Designing an antibody against a Treponema DUF2442 protein

A methionine sits between a proline and a tyrosine in a helical stretch of our target, offering a flexible, oily side chain near a loop rich in aspartates. The target is a DUF2442 domain-containing protein from Treponema, possibly just one domain of it, and the binder is an antibody Fv.

Target sequence: MNSVWTVKNVKPLNGYRLLLTFEQGVKKIFDMKPYLEYPMYKPLADVSLFNSVCTNGQTAVWNDDIDIAPETLYENGVLYIEN

Starting design: VH: EVQLVESGAEVKKPGSSVKVSCKASGGSFDKYRFSWVRQAPGQGLEWMGGIFPRYDTTNYAQKFQGRVTITADRSTSTVYMELSGLRSEDTAVYYCARLPYRWQSPDEALWGRGTLVTVSS VL: QSVLTQPPSASGTPGQRVTISCSGSSSYIRVMDFYWYQQLPGTAPKLLIYRNNQRPSGVPDRFSGSKSGTSASLAISGLRSEDEADYYCATLDVRTDRWVFGGGTKLTVL

Computed backbone of the complex, before any changes:
Amino acid sequence: MNSVWTVKNVKPLNGYRLLLTFEQGVKKIFDMKPYLEYPMYKPLADVSLFNSVCTNGQTAVWNDDIDIAPETLYENGVLYIEN
Amino acid sequence: EVQLVESGAEVKKPGSSVKVSCKASGGSFDKYRFSWVRQAPGQGLEWMGGIFPRYDTTNYAQKFQGRVTITADRSTSTVYMELSGLRSEDTAVYYCARLPYRWQSPDEALWGRGTLVTVSS
Amino acid sequence: QSVLTQPPSASGTPGQRVTISCSGSSSYIRVMDFYWYQQLPGTAPKLLIYRNNQRPSGVPDRFSGSKSGTSASLAISGLRSEDEADYYCATLDVRTDRWVFGGGTKLTVL
């Protein structure tokens, strides 16, 4: 049921970025800014909507009607290493 | 019961336009993305475009860009597809559908029974 | 242009396992989910597989899907005569927000 790319936690960061925690505790930063040019993500340019992101137990979801494939977040996210 | 009901079959002349409606029953019309998919006789499925009524955002297949207009009326829970500049090769069954949108439940995916549009001289 | 290529036909005998392939021509397909539809004669398509390998309620587990790179496969085990239909793969192109359907595969049960 749960995959390595299951999003357990998501936090919005400045500059349309996401801090994601995946199933096994791996953390990545994902840059949403390039995706805002695509029709399905254009509403997220509204910072208030962008900052409403949460997990539905599988992936990042905004306002229960905009989502993104967790594989995309996992494969294209940059590994986050706390200092 | 949740259903998608398209308007009735139409016969059109080349060069004219057709506007097909799709009434959605059952609940929150705004939360679903609706698509139009057509199928010419003996041919495969061809996605034409879609609309997300909540944000009134549309997207069209490149082949139909400039010829197709998809709209929604939230007060009647109805989606429309208008195709202009009709040609004989536009003869097809036109389906209204709620296609699975990534992480939405597939149990909310739904197809209408389709409506035939015939373009003949 | 993104294209999903399917064999135009496939066949099997009752009880066999058959597979239907779906090959993408775009590197973006590696990050997209594949969907499979069954279309019985004279009916609207019915969703068989979503998100590569998931079955909707009411679809028997003899239908299974898989994905490898830019290719997807539908497998039907325990083939039955009522499985004779057209089968389509599809994907949502995340860059354009456009659905793409494969050309379809006519499955004949011999």

Nothing here is measured: the structures and binding effects are all computational predictions. Binder residues are marked VH or VL and numbered sequentially along each chain. Each trial is compared with the working design, the best one so far.

1. Is binding impaired by VH F52→R/Y55→R with VL V94→W? The starting design has no reliable placement on the target, so what these CDR-H2 and CDR-L3 residues touch is unknown. Yes, predicted binding is impaired. Trading two aromatic rings for positive charges may be costly, but no dependable contacts explain the result.

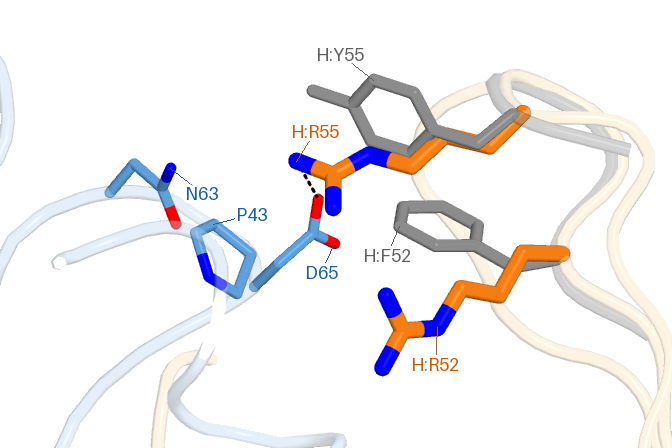
VH F52→R/Y55→R near target P43, N63 and D65, with the earlier binder overlaid on the new pose, old side chains gray, new ones orange and target residues blue. These views use one predicted model apiece and draw its polar contacts as dashes; the description keeps to bonds found in a majority of the models.

2. Should VH Y55→W/Y101→R with VL R51→E go into affinity maturation? These substitutions enlarge a ring in CDR-H2, add a charge in CDR-H3 and reverse one in CDR-L2, all at positions with no known partners. No, they are predicted to undermine binding. The pose stays uncertain, and so does the cause.

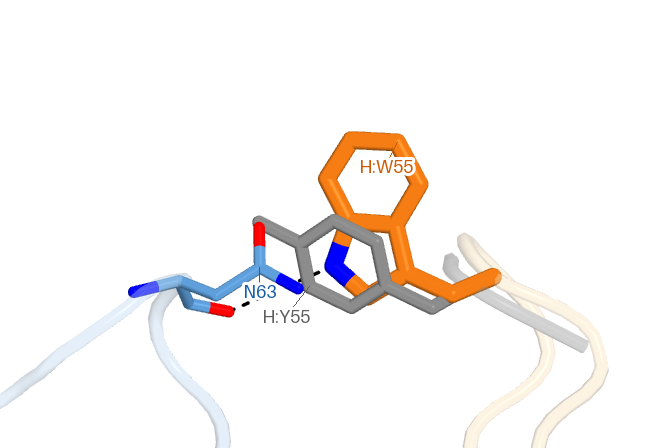
VH Y55→W near target N63, with the earlier binder overlaid on the new pose.

3. Would a variant with VH N59→R/R102→N and VL D33→W bind less well than the working design? The original residues, in CDR-H2, CDR-H3 and CDR-L1, have no contacts we can trust. No, it is expected to bind about as well. It has no settled pose either, and we keep the starting design.

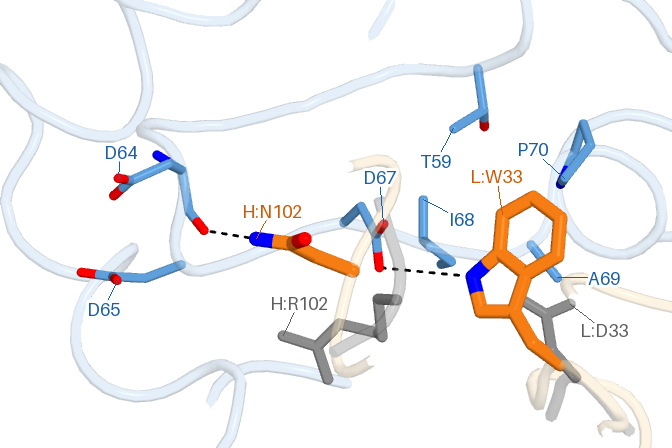
VH R102→N and VL D33→W near target T59, D64, D65 and D67 through P70, with the earlier binder overlaid on the new pose.

4. Does VH R102→P with VL R95→L/D97→E improve affinity? This removes an arginine from each of CDR-H3 and CDR-L3, neither with an established partner. No, predicted affinity drops. Proline could restrict the loop, or the acidic target could favor the lost charges, but without a reliable pose both are guesses.

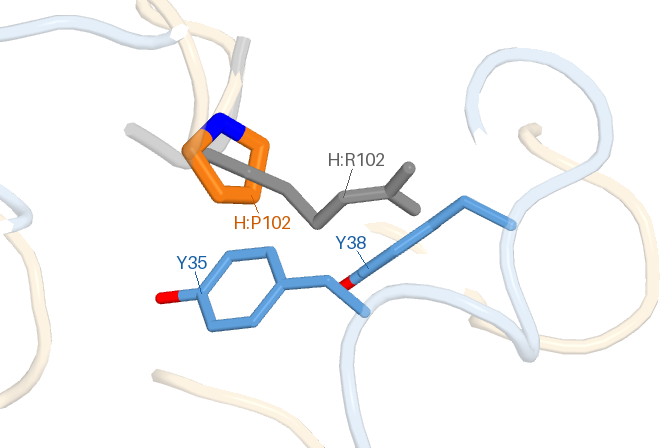
VH R102→P near target Y35 and Y38, with the earlier binder overlaid on the new pose.

5. Is binding impaired by VH Y101→R alone? This CDR-H3 tyrosine also has no defined contacts. Yes, computed binding is impaired, and the placement remains unclear. Adding positive charge is apparently not enough to suit an acidic target.

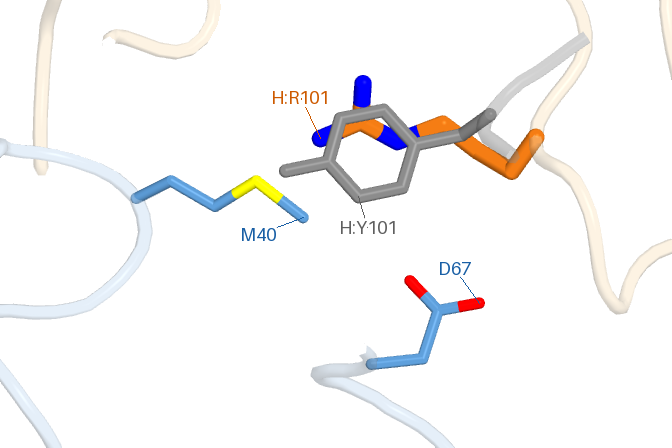
VH Y101→R near target M40 and D67.

6. Should VH T57→L with VL V31→R/R98→Q go into affinity maturation? The positions lie in CDR-H2, CDR-L1 and CDR-L3, with partners unknown. Yes, the set is predicted to boost binding greatly, and it becomes the working design. A credible pose emerges: VH L57 rests against target P43, VL R31 forms a salt bridge with target E75, and VL Q98 makes no lasting contact. A nonpolar contact and a charge pair plausibly anchor the binder, though no single substitution can take the credit.

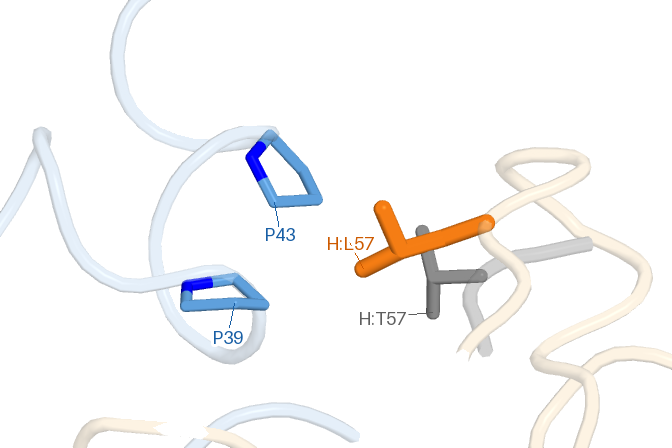
VH T57→L near target P39 and P43.

7. Would the VH R102→L variant bind less well than the working design? This CDR-H3 arginine only grazes target D67. No, it is predicted to bind better, and we keep it. VH L102 lies against target D65, I66 and D67. The backbone of VH Q104 gains a hydrogen bond to target D67, and VL D97 meets target P39, while VH R54 loses a bond to target N63 and VH Y101 eases off target M40. Even beside aspartates, a snug leucine seems more useful than an unpaired arginine.

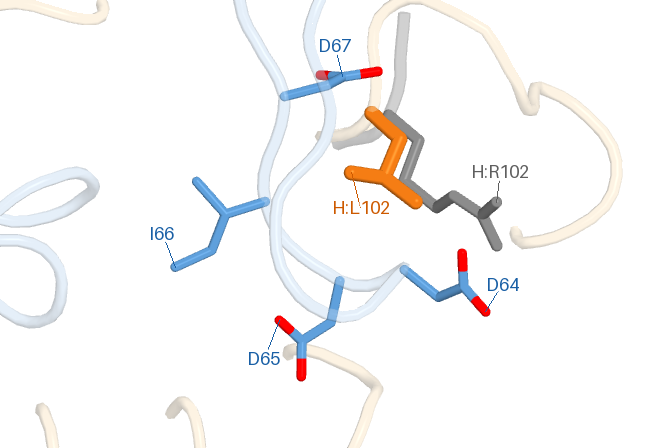
VH R102→L near target D64, D65, I66 and D67.

8. Does VH R54→H improve affinity? This CDR-H2 arginine forms a salt bridge with target D65. No, predicted affinity drops sharply. The histidine finds no stable partner and the pose shifts. VH F52 loses target D65 and VH Y55 loses its packing against target D65 and I66, although VL V94 picks up target Y41. Histidine is shorter and mostly uncharged, so it probably cannot replace a bridge that holds the neighboring rings in place.

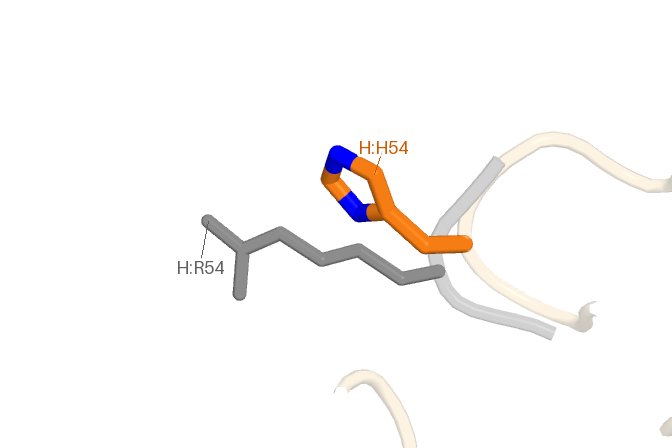
VH R54→H, with the earlier binder overlaid on the new pose and no target residues drawn.

9. Is binding impaired by VH F52→M/Q104→Y/P106→E? VH F52 sits against target D65 and I66. VH Q104 touches target N56 and Q58 and bonds to D67 through its own backbone, while VH P106 has no regular partner. Yes, modelled binding is impaired. The methionine only brushes target M40 and I66, the tyrosine keeps just the backbone bond, and the glutamate stays unengaged. Lost packing is a likely cause, though removing proline may also loosen CDR-H3.

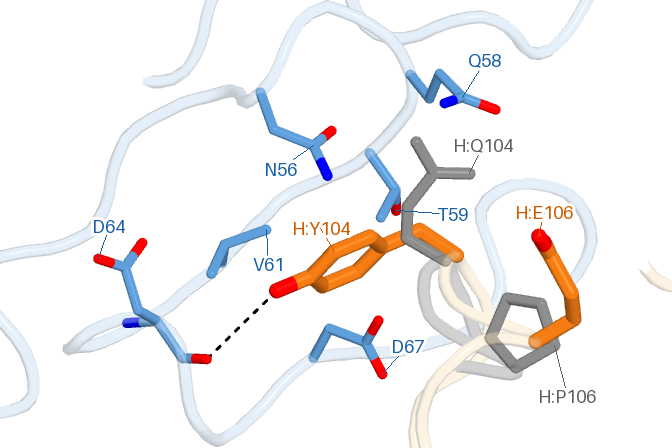
VH Q104→Y/P106→E near target N56, Q58, T59, V61, D64 and D67.

10. Should VH Y55→V/Y101→V/Q104→D go into affinity maturation? VH Y55 nestles among target P43, L49, D65 and I66 and hydrogen-bonds to N63 and D65. VH Y101 skims target M40 and D67, and VH Q104 meets target N56, Q58 and D67. No, the set is predicted to undermine binding badly, and the pose becomes unreliable. Valine has neither the reach nor the hydroxyl of VH Y55, making that substitution a natural suspect, but the new aspartate may also be repelled by the acidic loop.

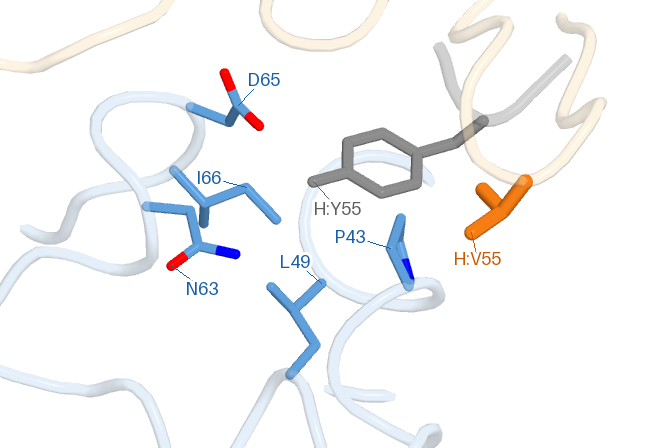
VH Y55→V near target P43, L49, N63, D65 and I66.

11. Would the VH Q104→R variant bind less well than the working design? The glutamine leans on target N56 and Q58, with its backbone bonded to target D67. Yes, it is expected to bind less well. The arginine keeps that bond and adds others to the backbone of target D64 and D65, but gives up the glutamine's packing and forms no salt bridge. Among several shifts elsewhere, VH Y101 and VL D97 gain target M40, while VH L102 loses target I66. The new contacts apparently fail to repay the lost ones.

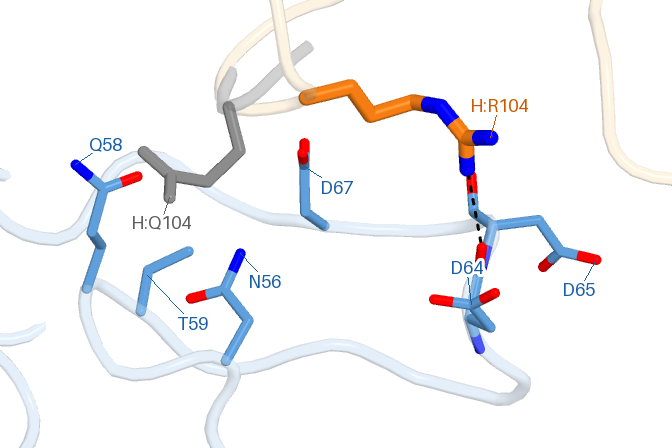
VH Q104→R near target N56, Q58, T59, D64, D65 and D67.

12. Does VH L102→P with VL V94→L/D97→E improve affinity? VH L102 covers target D65 through D67, while VL V94 touches target M40 and VL D97 touches target P39. No, predicted affinity falls steeply, and no trustworthy pose remains. Proline may distort the part of CDR-H3 that follows the acidic loop. However, both proline trials also include VL D97→E, so the blame cannot be separated.

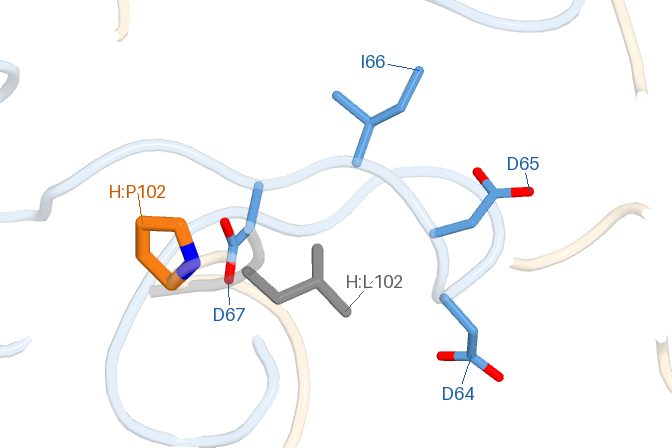
VH L102→P near target D64 through D67, with the variant overlaid on the earlier pose.

13. Is binding impaired by VH Y32→G/Q104→R with VL R95→K? VH Y32, in CDR-H1, has no consistent contact, VH Q104 still meets target N56, Q58 and D67, and VL R95 rests on target Y38. Not at all: predicted binding is enhanced, and all three join the working design. This time VH R104 forms a salt bridge with target D64, packs against it and bonds to its backbone, while keeping the bond to target D67. VL K95 retains target Y38, VH G32 stays unengaged, and VH W103 loses target T59. Since the arginine alone fares worse, one or both companions probably help, perhaps by letting CDR-H3 settle differently.

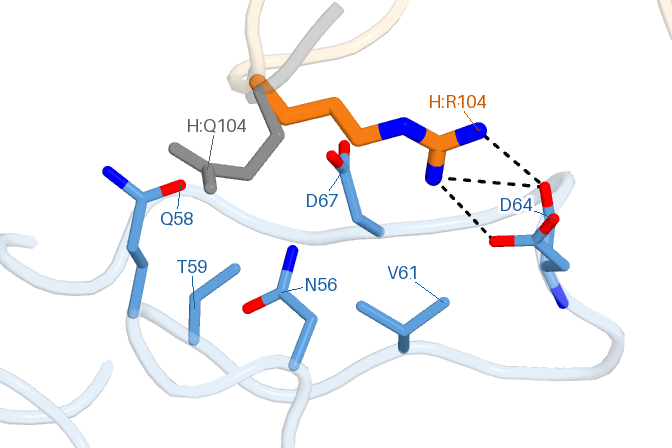
VH Q104→R near target N56, Q58, T59, V61, D64 and D67.

14. Should VH K31→N/Y101→I/R104→N go into affinity maturation? VH K31 lightly touches target D64 and D65, VH Y101 grazes target M40, and VH R104 holds target D64 and D67. No, computed binding is far weaker. VH N31 settles against target D65 and VH I101 still only skims target M40, but VH N104 keeps nothing except its backbone bond to target D67. Losing the salt bridge is the likeliest explanation, although the other substitutions may contribute.

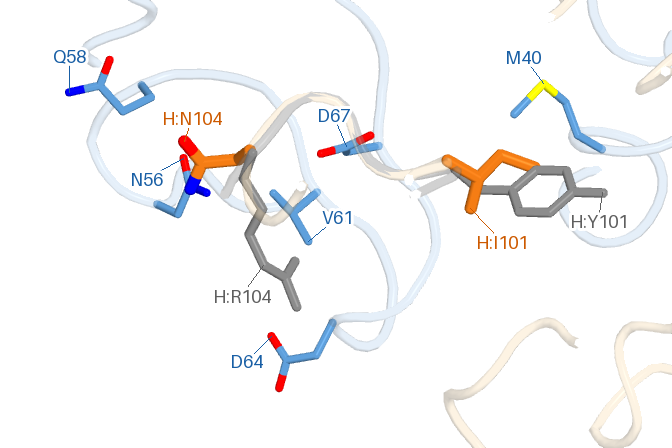
VH Y101→I/R104→N near target M40, N56, Q58, V61, D64 and D67.

15. Would the VL D97→S variant bind less well than the working design? This CDR-L3 aspartate sits against target P39. No, it is predicted to bind better, and we keep it. The serine touches both target P39 and M40 and hydrogen-bonds to the M40 backbone. VH W103 regains target T59, while VL V94 lets go of target M40. A small, neutral hydroxyl probably fits this nonpolar patch more comfortably than a carboxylate.

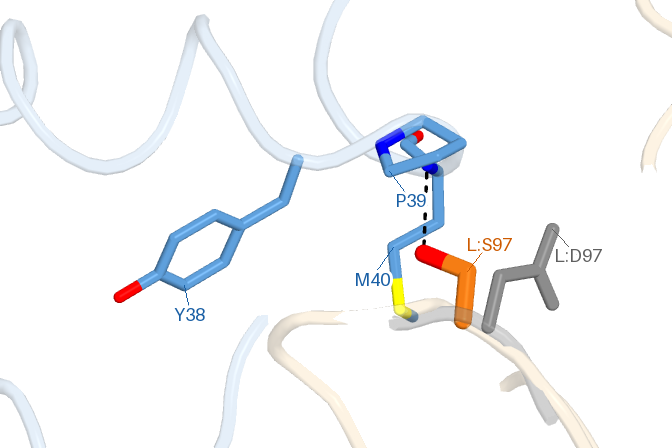
VL D97→S near target Y38, P39 and M40.

The best design overall is the one from trial 15, carrying VH Y32→G/T57→L/R102→L/Q104→R and VL V31→R/R95→K/D97→S/R98→Q. It is predicted to bind far better than the start, with a confidently modelled interface.

Final design: VH: EVQLVESGAEVKKPGSSVKVSCKASGGSFDKGRFSWVRQAPGQGLEWMGGIFPRYDLTNYAQKFQGRVTITADRSTSTVYMELSGLRSEDTAVYYCARLPYLWRSPDEALWGRGTLVTVSS VL: QSVLTQPPSASGTPGQRVTISCSGSSSYIRRMDFYWYQQLPGTAPKLLIYRNNQRPSGVPDRFSGSKSGTSASLAISGLRSEDEADYYCATLDVKTSQWVFGGGTKLTVL

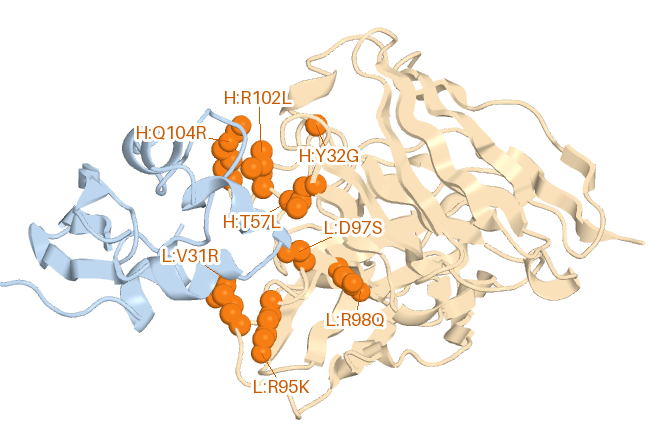
The whole final complex, with the target pale blue, the binder pale orange and side chains that differ from the start as orange spheres.

So what does this target want? At its acidic loop, the predictions favor arginines that reach a carboxylate: VH R54 for target D65 and, given the accompanying substitutions, VH R104 for target D64. Around those bridges they favor aromatic and nonpolar packing. VH F52, Y55 and L102 cover the loop, VH Y55 and L57 meet target P43, and VH W103, never varied here, spans target Q58, T59, A69 and P70. The backbone of VH W103 and R104 holds target D67.

On the VL side, the predictions favor a small, neutral hydrogen-bonding residue at position 97, beside target P39 and M40. VL L92 and VH Y101 also flank that methionine, VL V94 and K95 rest on target Y38, and VL R31 ends up paired with target E71.

The predictions argue against shortening either bridging VH arginine or adding positive charge with no partner. More tentatively, because those substitutions come in groups, they also argue against removing the rings at VH 52 and 55, placing proline at VH 102, or putting an acid at VH 104.